Biochemist: The target is a ferritin/DPS domain-containing protein from Caudoviricetes.

Target sequence: MVTIQEETAVKMRSLLASLTVFYQKTHVYHWDLVGRSFNQLHAFFEELYNEAVKNTDAVAERLRQANIRTNLSLTEAVRLSGVEDDVSAESDEEMVTDLIRSLAILTALQTEIFMEANDANDYVTADLMTQLTKQADFNSWFLTSWKENR

Starting minibinder: MSELRKEFLKAFAEALEELFELRAKGASKEEMRKVFEEYKKELEEFSKDPELRKRVERLIFYLEVYVNQ

Computed backbone of the complex, before any changes:
């Protein structure tokens, strides 16, 4: 039977909520995108929200392996999320800046969960956080490179 | 999540965003560390809240590791 520390599970639920808000935000930016970089960013934002869905499932299923319910309505997701429920960005540069900031928030949550899981010898949860952070690092590198070369 | 915790996460995200951009520009380790030390001072102010202290310490450590890579 999988065991996750209760303190860590609370933070994993916050991460799940944050990924949910990040998915919606990225999806909206995919719909509303305008500008010279439309083809490039439209495709990349699609990759981002599809990846967020897979990450949401991975986090939720890890909690379920430990017999922990997610109970994550949309209202609860907004309440628990570290990522802001704000899609007011209008330009491609504003959207990219907001997504970089959102990825940094996800990285912060994932790092804290990693350290707690590792301290508790919950190496599977720690490994999952490492995988998610590797993705966030790549996505952040893509978006910061775009900002520098736009 | 509490408002103070959200404020801390935003401050951390700003620090990490700037460090990401500096690395993408090819900034030296010395320049990266100088910026890190400035953010560390700002982030440490959140340790005055006992509930945040451990989180602040862990995330500052993450930034330190990041800049020394």
């Amino acid at each position: 039977m999988v065991t996750i520390q209760e303190e860590t599970a609370v933070k994993m639920r916050s991460l799940l909520a944050s990924l949910t808000v990040f998915y919606q935000k990225t999806h909206v930016y995919h719909w509303d995108l305008v500008g010279r970089s439309f083809n490039q960013l439209h495709a990349f934002f699609e990759e981002l929200y599809n990846e967020a869905v897979k990450n949401t499932d991975a986090v939720a299923e890890r909690l379920r392996q430990a017999n922990i319910r997610t109970n994550l309505s949309l209202t609860e997701a907004v309440r628990l999320s570290g990522v802001e429920d704000d899609v007011s960005a209008e330009s491609d540069e504003e959207m990219v800046t907001d997504l970089i900031r959102s990825l940094a928030i996800l990285t912060a949550l994932q790092t804290e969960i990693f350290m707690e899981a590792n301290d508790a010898n919950d190496y599977v949860t720690a490994d999952l956080m490492t995988q998610l952070t590797k993705q966030a690092d790549f996505n952040s590198w893509f978006l910061t490179s775009w900002k520098e070369n736009r | 999540m509490s408002e103070l915790r959200k404020e801390f996460l935003k401050a951390f995200a700003e620090a990490l965003e700037e460090l990401f951009e500096l690395r993408a520009k090819g900034a030296s380790k010395e320049e990266m560390r100088k910026v890190f030390e400035e953010y560390k001072k700002e982030l440490e102010e959140f340790s005055k809240d006992p509930e945040l202290r451990k989180r602040v310490e862990r995330l500052i450590f993450y930034l330190e590791v990041y800049v020394n890579q």

All structures here are computed, and every statement about binding is inferred from them rather than measured.

What happens when we change the binder's alanine 13 to isoleucine?

Structural biologist: The mutant ranks worse than the start, which remains our working design. Ala13, in helix 1, rests against the target's Ala104 and Ile105. With isoleucine there is no reliable predicted pose, perhaps because a branched side chain needs more room.

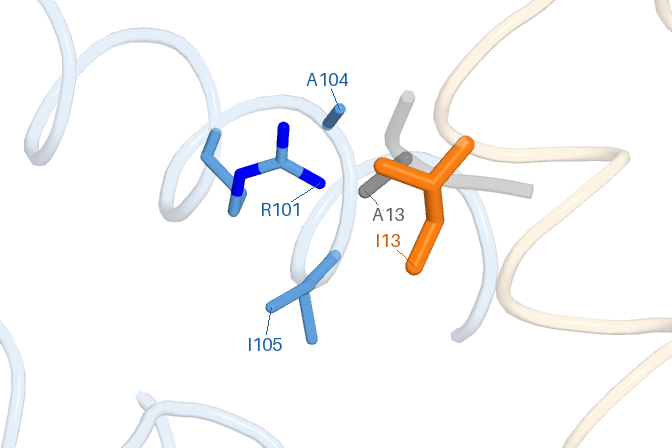
Alanine 13 to isoleucine, with the old side chain gray, the new one orange, and target Arg101, Ala104 and Ile105 blue. Throughout, dashed lines are the polar contacts of just the one model drawn; the discussion ignores those that don't recur across predictions.

Biochemist: And next door, phenylalanine 12 to methionine?

Structural biologist: Predicted binding is reduced. Phe12 lies against target Ala108, and the mutant cannot be placed with confidence. A flat ring may cover that small residue better than a flexible chain does.

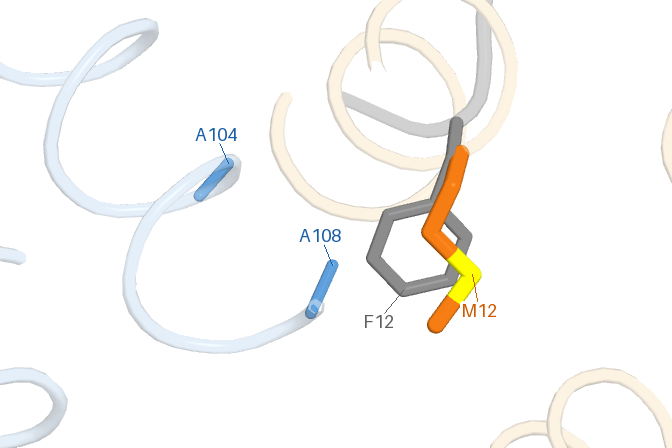
Phenylalanine 12 to methionine, beside target Ala104 and Ala108.

Biochemist: What about lysine 6 to proline?

Structural biologist: It scores below the working design. Lys6 only grazes target Arg79 and Ser81, yet the mutant's pose is uncertain. Proline lacks a backbone amide hydrogen, so it probably disturbs helix 1 itself.

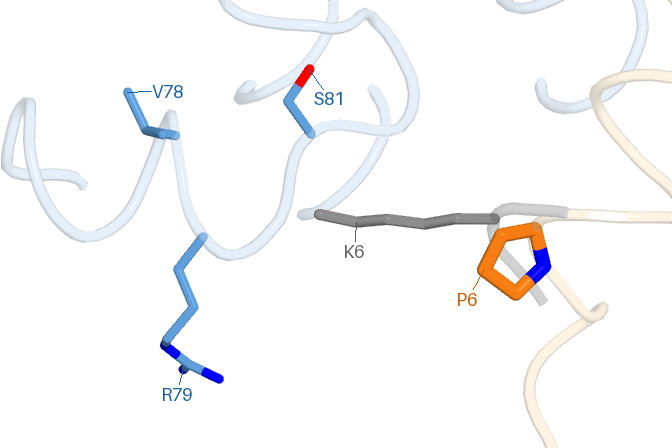
Lysine 6 to proline, near target Arg79 and Ser81.

Biochemist: In helix 3, how does phenylalanine 61 to tyrosine fare?

Structural biologist: The calculation disfavors it. Phe61 makes only marginal contact with target Met115, and adding a hydroxyl leaves no dependable pose. So little contact doesn't explain the loss.

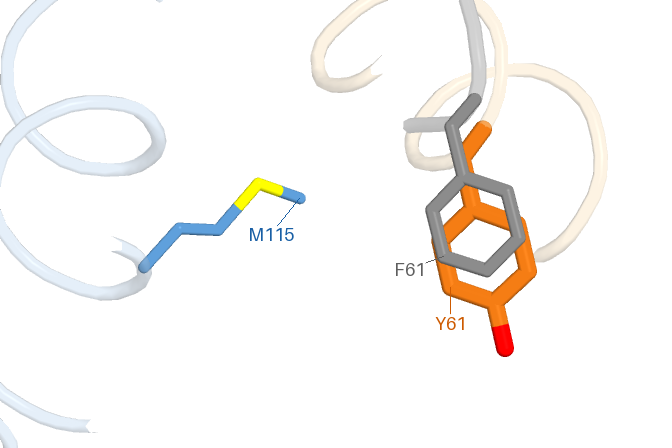
Phenylalanine 61 to tyrosine, with target Met115.

Biochemist: Back in helix 1, alanine 24 to valine?

Structural biologist: That ranks better and becomes the working design. Alanine touches target Thr144, while valine also reaches Glu148, and the binder's Lys25 gains a salt bridge to that glutamate. The extra methyl groups seem to fill available space.

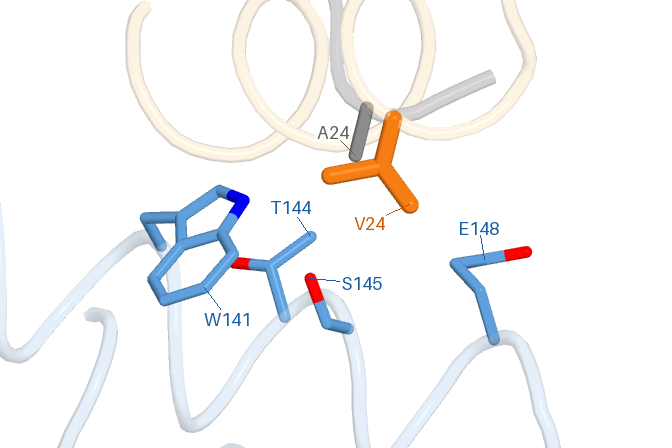
Alanine 24 to valine, facing target Thr144 and Glu148.

Biochemist: What does arginine 55 to aspartate do?

Structural biologist: Predicted binding is greatly improved, and the change is kept alongside Val24. Arg55, in helix 3, forms a salt bridge with target Glu112 but sits near the target's positive Lys11. Aspartate pairs with Lys11 and still touches Glu112, while binder Ala13 regains contact with target Ala104.

Some like charges now lie close together: Asp55 near target Glu112 and Glu116, and binder Arg58 near Lys11. Turning a repulsion from Lys11 into an attraction plausibly outweighs them.

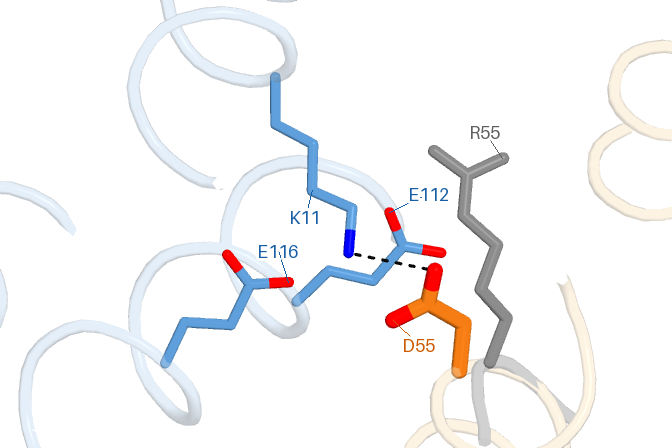
Arginine 55 to aspartate, among target Lys11, Glu112 and Glu116.

Biochemist: How about leucine 9 to histidine?

Structural biologist: It is far inferior by the score. Leu9, in helix 1, lightly brushes target Ile105, Ala108, Leu109 and Glu112, and the mutant has no trustworthy pose. That mostly nonpolar patch may be a poor home for a polar ring.

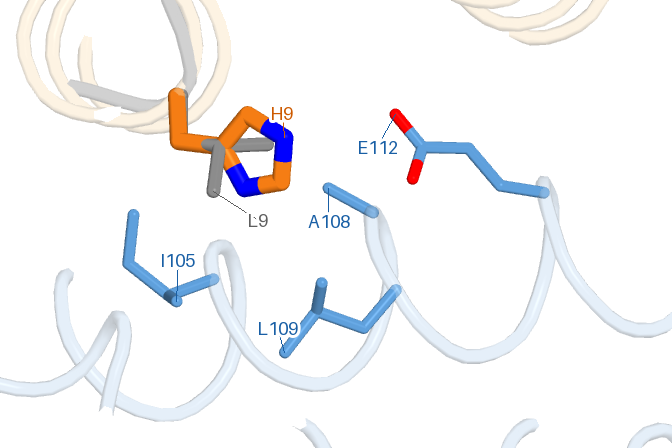
Leucine 9 to histidine, overlaid on the earlier pose near target Ile105, Ala108, Leu109 and Glu112.

Biochemist: And leucine 59 to histidine, in helix 3?

Structural biologist: This one ranks worse. Leu59 sits against target Ala108, Thr111 and Glu112. Histidine gains a hydrogen bond to Glu112 but loses Thr111, and binder Arg58 loses its salt bridge to target Asp119. The new bond apparently cannot make up for leucine's fit.

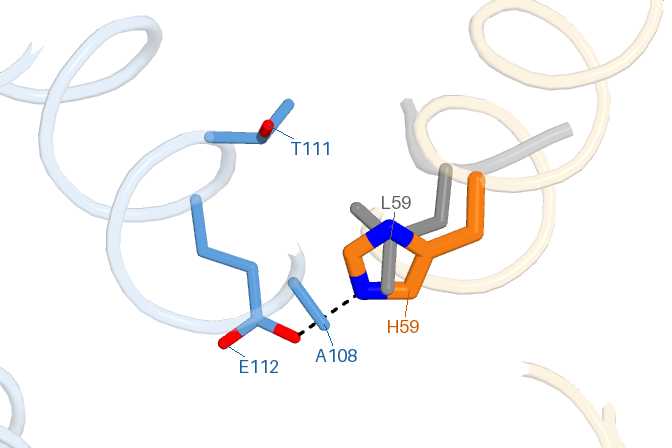
Leucine 59 to histidine, with target Ala108, Thr111 and Glu112.

Biochemist: What comes of arginine 58 to glutamine?

Structural biologist: Predicted binding is essentially unchanged, so the working design keeps arginine. Glutamine preserves the contact with target Met115 but gives up salt bridges to Glu116 and Asp119. It also removes a positive charge near target Lys11, so either the effects offset each other or those bridges contribute little.

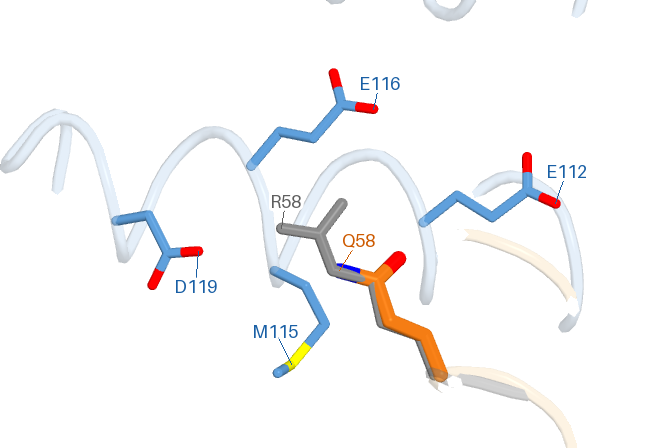
Arginine 58 to glutamine, near target Met115, Glu116 and Asp119.

Biochemist: Suppose we change leucine 59 to tyrosine?

Structural biologist: The mutant scores far below the working design. Leucine's packing against target Ala108, Thr111 and Glu112 gives way to an uncertain pose. Together with histidine, this suggests that the site suits an aliphatic side chain better than a rigid ring bearing polar atoms.

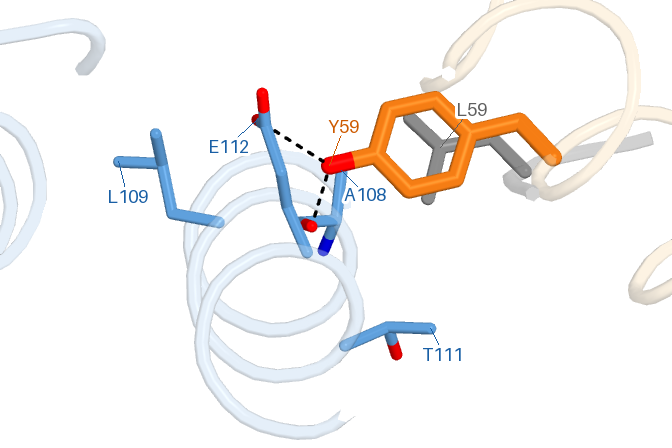
Leucine 59 to tyrosine, beside target Ala108, Thr111 and Glu112.

Biochemist: And aspartate 55 to tyrosine?

Structural biologist: It is strongly disfavored by the calculation. Tyrosine touches target Ala108 and Glu112 and hydrogen-bonds to the Ala108 backbone, but the salt bridge to Lys11 is gone. Binder Arg58 also loses its bridge to target Glu116. Since aspartate outranks both arginine and tyrosine, a small, negative side chain looks like the useful feature.

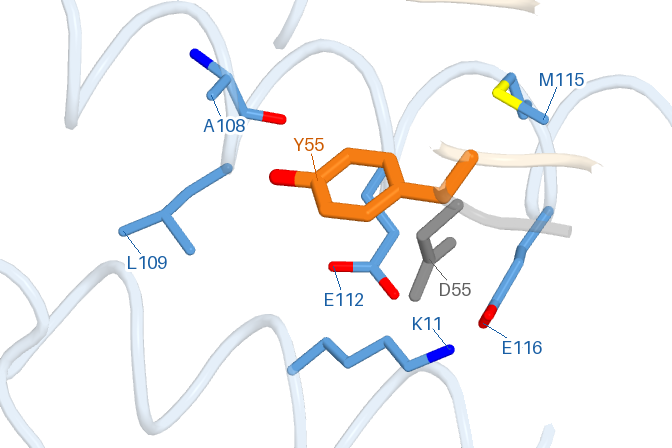
Aspartate 55 to tyrosine, with target Lys11, Ala108, Glu112 and Glu116.

Biochemist: What about leucine 9 to arginine?

Structural biologist: It ranks far worse. As with histidine there, the binder cannot be placed reliably. A long, charged side chain is probably costly beside target Ile105, Ala108 and Leu109, however light leucine's contacts look.

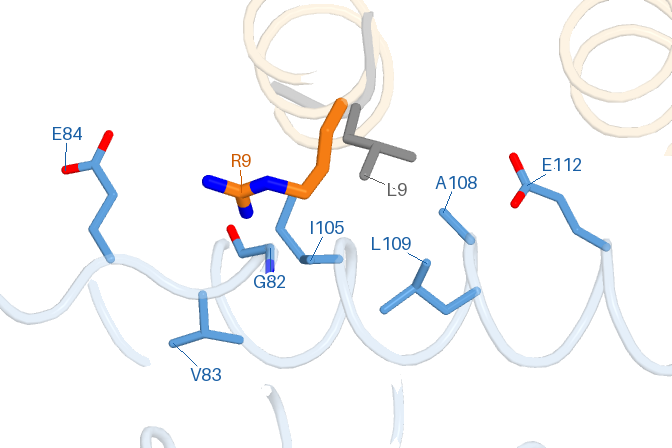
Leucine 9 to arginine, overlaid on the earlier pose near target Ile105, Ala108, Leu109 and Glu112.

Biochemist: How does alanine 13 to leucine compare?

Structural biologist: Predicted binding is sharply reduced. Alanine fits against target Ala104 and Ile105, whereas leucine, like isoleucine, yields no convincing pose. Both replacements are nonpolar, so size is the likely problem.

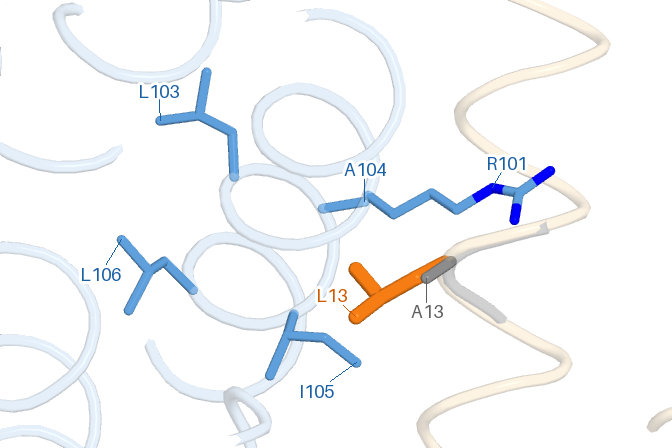
Alanine 13 to leucine, overlaid on the earlier pose by target Ala104 and Ile105.

Biochemist: Early in helix 1, arginine 5 to asparagine?

Structural biologist: By the score, it is far inferior. In the working design Arg5 forms a salt bridge with target Glu112, while the short, neutral asparagine finds no lasting partner. Binder Met1 also loses target Gly82. New contacts appear, from binder Glu3 and Lys6 to target Arg79 and from binder Leu4 to target Ser14, but they evidently don't compensate.

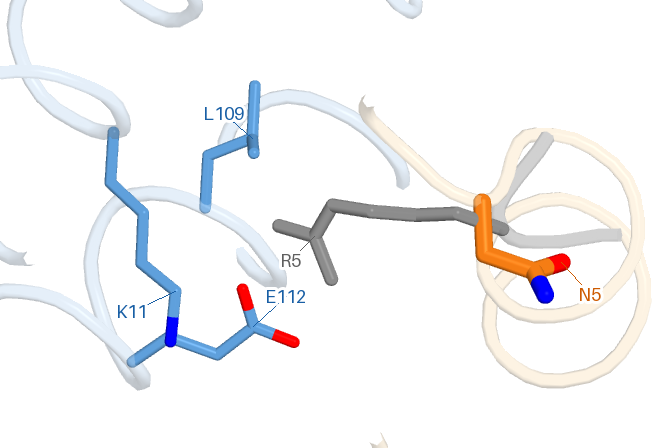
Arginine 5 to asparagine, near target Lys11, Leu109 and Glu112.

Biochemist: What happens with leucine 16 to histidine?

Structural biologist: It ranks about level, and leucine stays. Leu16, in helix 1, touches target Ala104 and Thr107, and histidine retains only Ala104. Binder Ala13 loses its own contact with Ala104, while binder Phe20 picks up target Trp141, so gains and losses may balance.

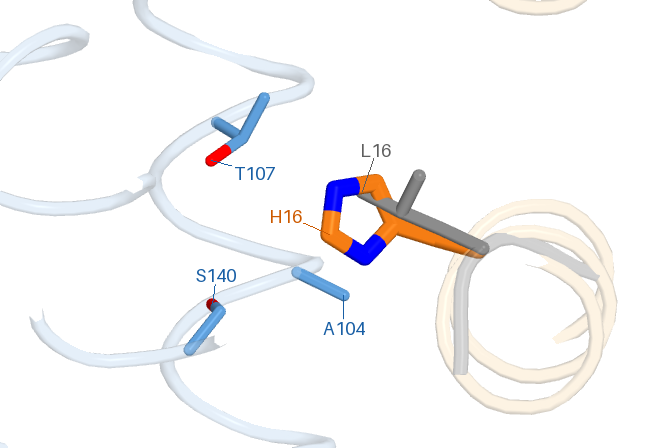
Leucine 16 to histidine, with target Ala104, Thr107 and Ser140.

Biochemist: And methionine 1 to aspartate?

Structural biologist: That scores far below the working design. Met1, in the loop at the binder's N-terminus, leans on target Gly82. Aspartate holds no steady contact, although binder Lys6 gains a hydrogen bond to the backbone of target Arg79. Lost packing may contribute, but it hardly explains so large a drop.

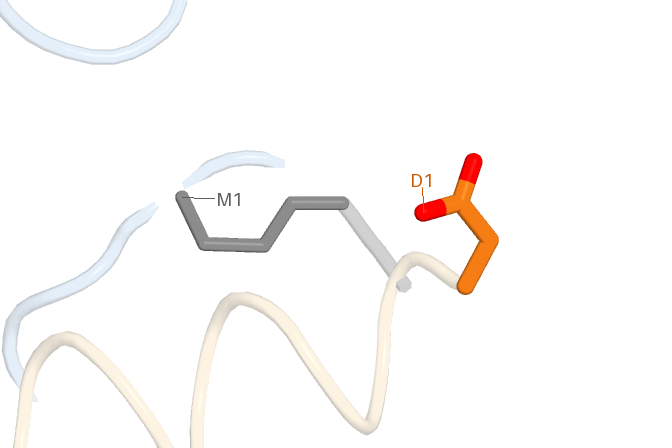
Methionine 1 to aspartate, with the old binder overlaid on the new pose and no target residue close enough to draw.

Biochemist: What about arginine 5 to glutamine?

Structural biologist: Predicted binding is reduced. Like asparagine, glutamine loses the bridge to target Glu112 and makes no stable contact of its own. Binder Leu9 gains packing against target Ile105, while binder Lys25 loses packing against target Glu148. Both neutral amides fall short, which suggests that arginine's charge and reach matter.

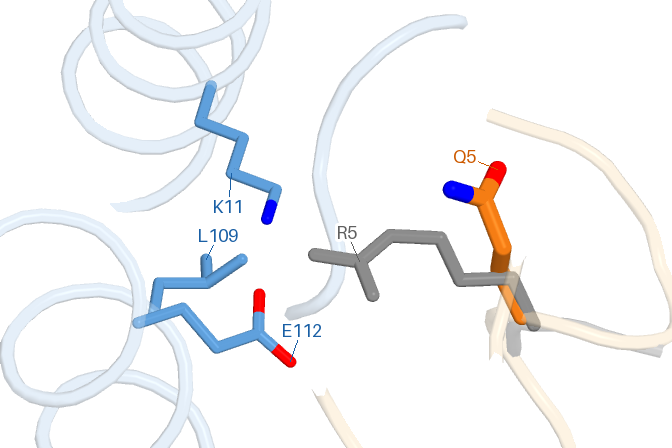
Arginine 5 to glutamine, beside target Lys11, Leu109 and Glu112.

Biochemist: How does tyrosine 66 to phenylalanine fare?

Structural biologist: The calculation favors it, and the change is kept. Tyr66, in helix 3, has no persistent target contact, and phenylalanine only skims target Asp137. The gains appear on helix 1: binder Phe20 meets target Trp141, binder Arg23 forms a salt bridge with Asp137, and binder Val24 reaches target Ser145. Removing the hydroxyl may help indirectly, by letting that region settle against the target.

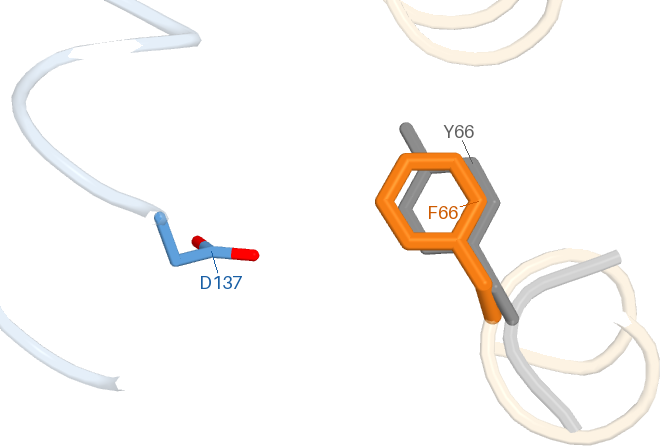
Tyrosine 66 to phenylalanine, with target Asp137.

Biochemist: Which design ranks best overall?

Structural biologist: The one combining alanine 24 to valine, arginine 55 to aspartate and tyrosine 66 to phenylalanine. It ranks far better than the start, and its interface is predicted with confidence.

Final sequence: MSELRKEFLKAFAEALEELFELRVKGASKEEMRKVFEEYKKELEEFSKDPELRKDVERLIFYLEVFVNQ

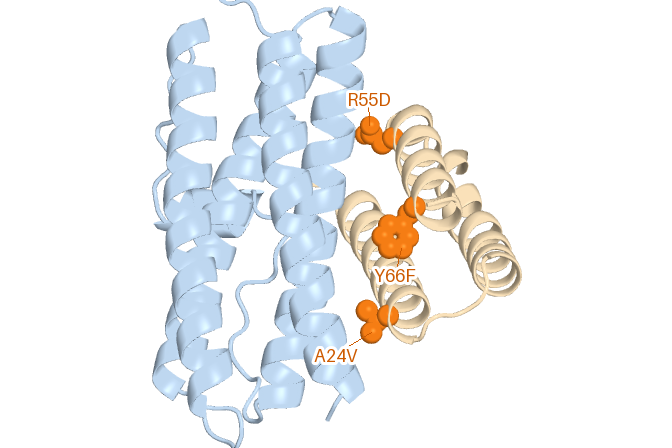
The whole final complex, with the target pale blue, the binder pale orange and the side chains that differ from the start as orange spheres.

Biochemist: So what does this target want from a binder?

Structural biologist: The predictions favor close, nonpolar packing along the target helix from Ala104 to Thr111. On the binder, that means a tiny Ala13, aliphatic Leu9 and Leu59, and aromatic Phe12, with Leu16 and Tyr62 alongside. Further along, Phe20 and the modestly enlarged Val24 cover the target's stretch from Asp137 to Glu148, and phenylalanine is preferred to tyrosine at 66.

Around that core they favor matched charges, especially binder Asp55 opposite target Lys11 and binder Arg5 opposite target Glu112. Binder Lys10, Glu17, Arg23 and Lys25 also form modelled salt bridges, though no mutant tests them directly. Positions 16 and 58 each tolerate the replacement tried, while Met1 and Phe61 are worth keeping for less clear reasons.

The predictions disfavor bulk at 13, polar or charged side chains at 9, polar rings at 59, proline at 6, and giving up the charge pairs at 5 and 55.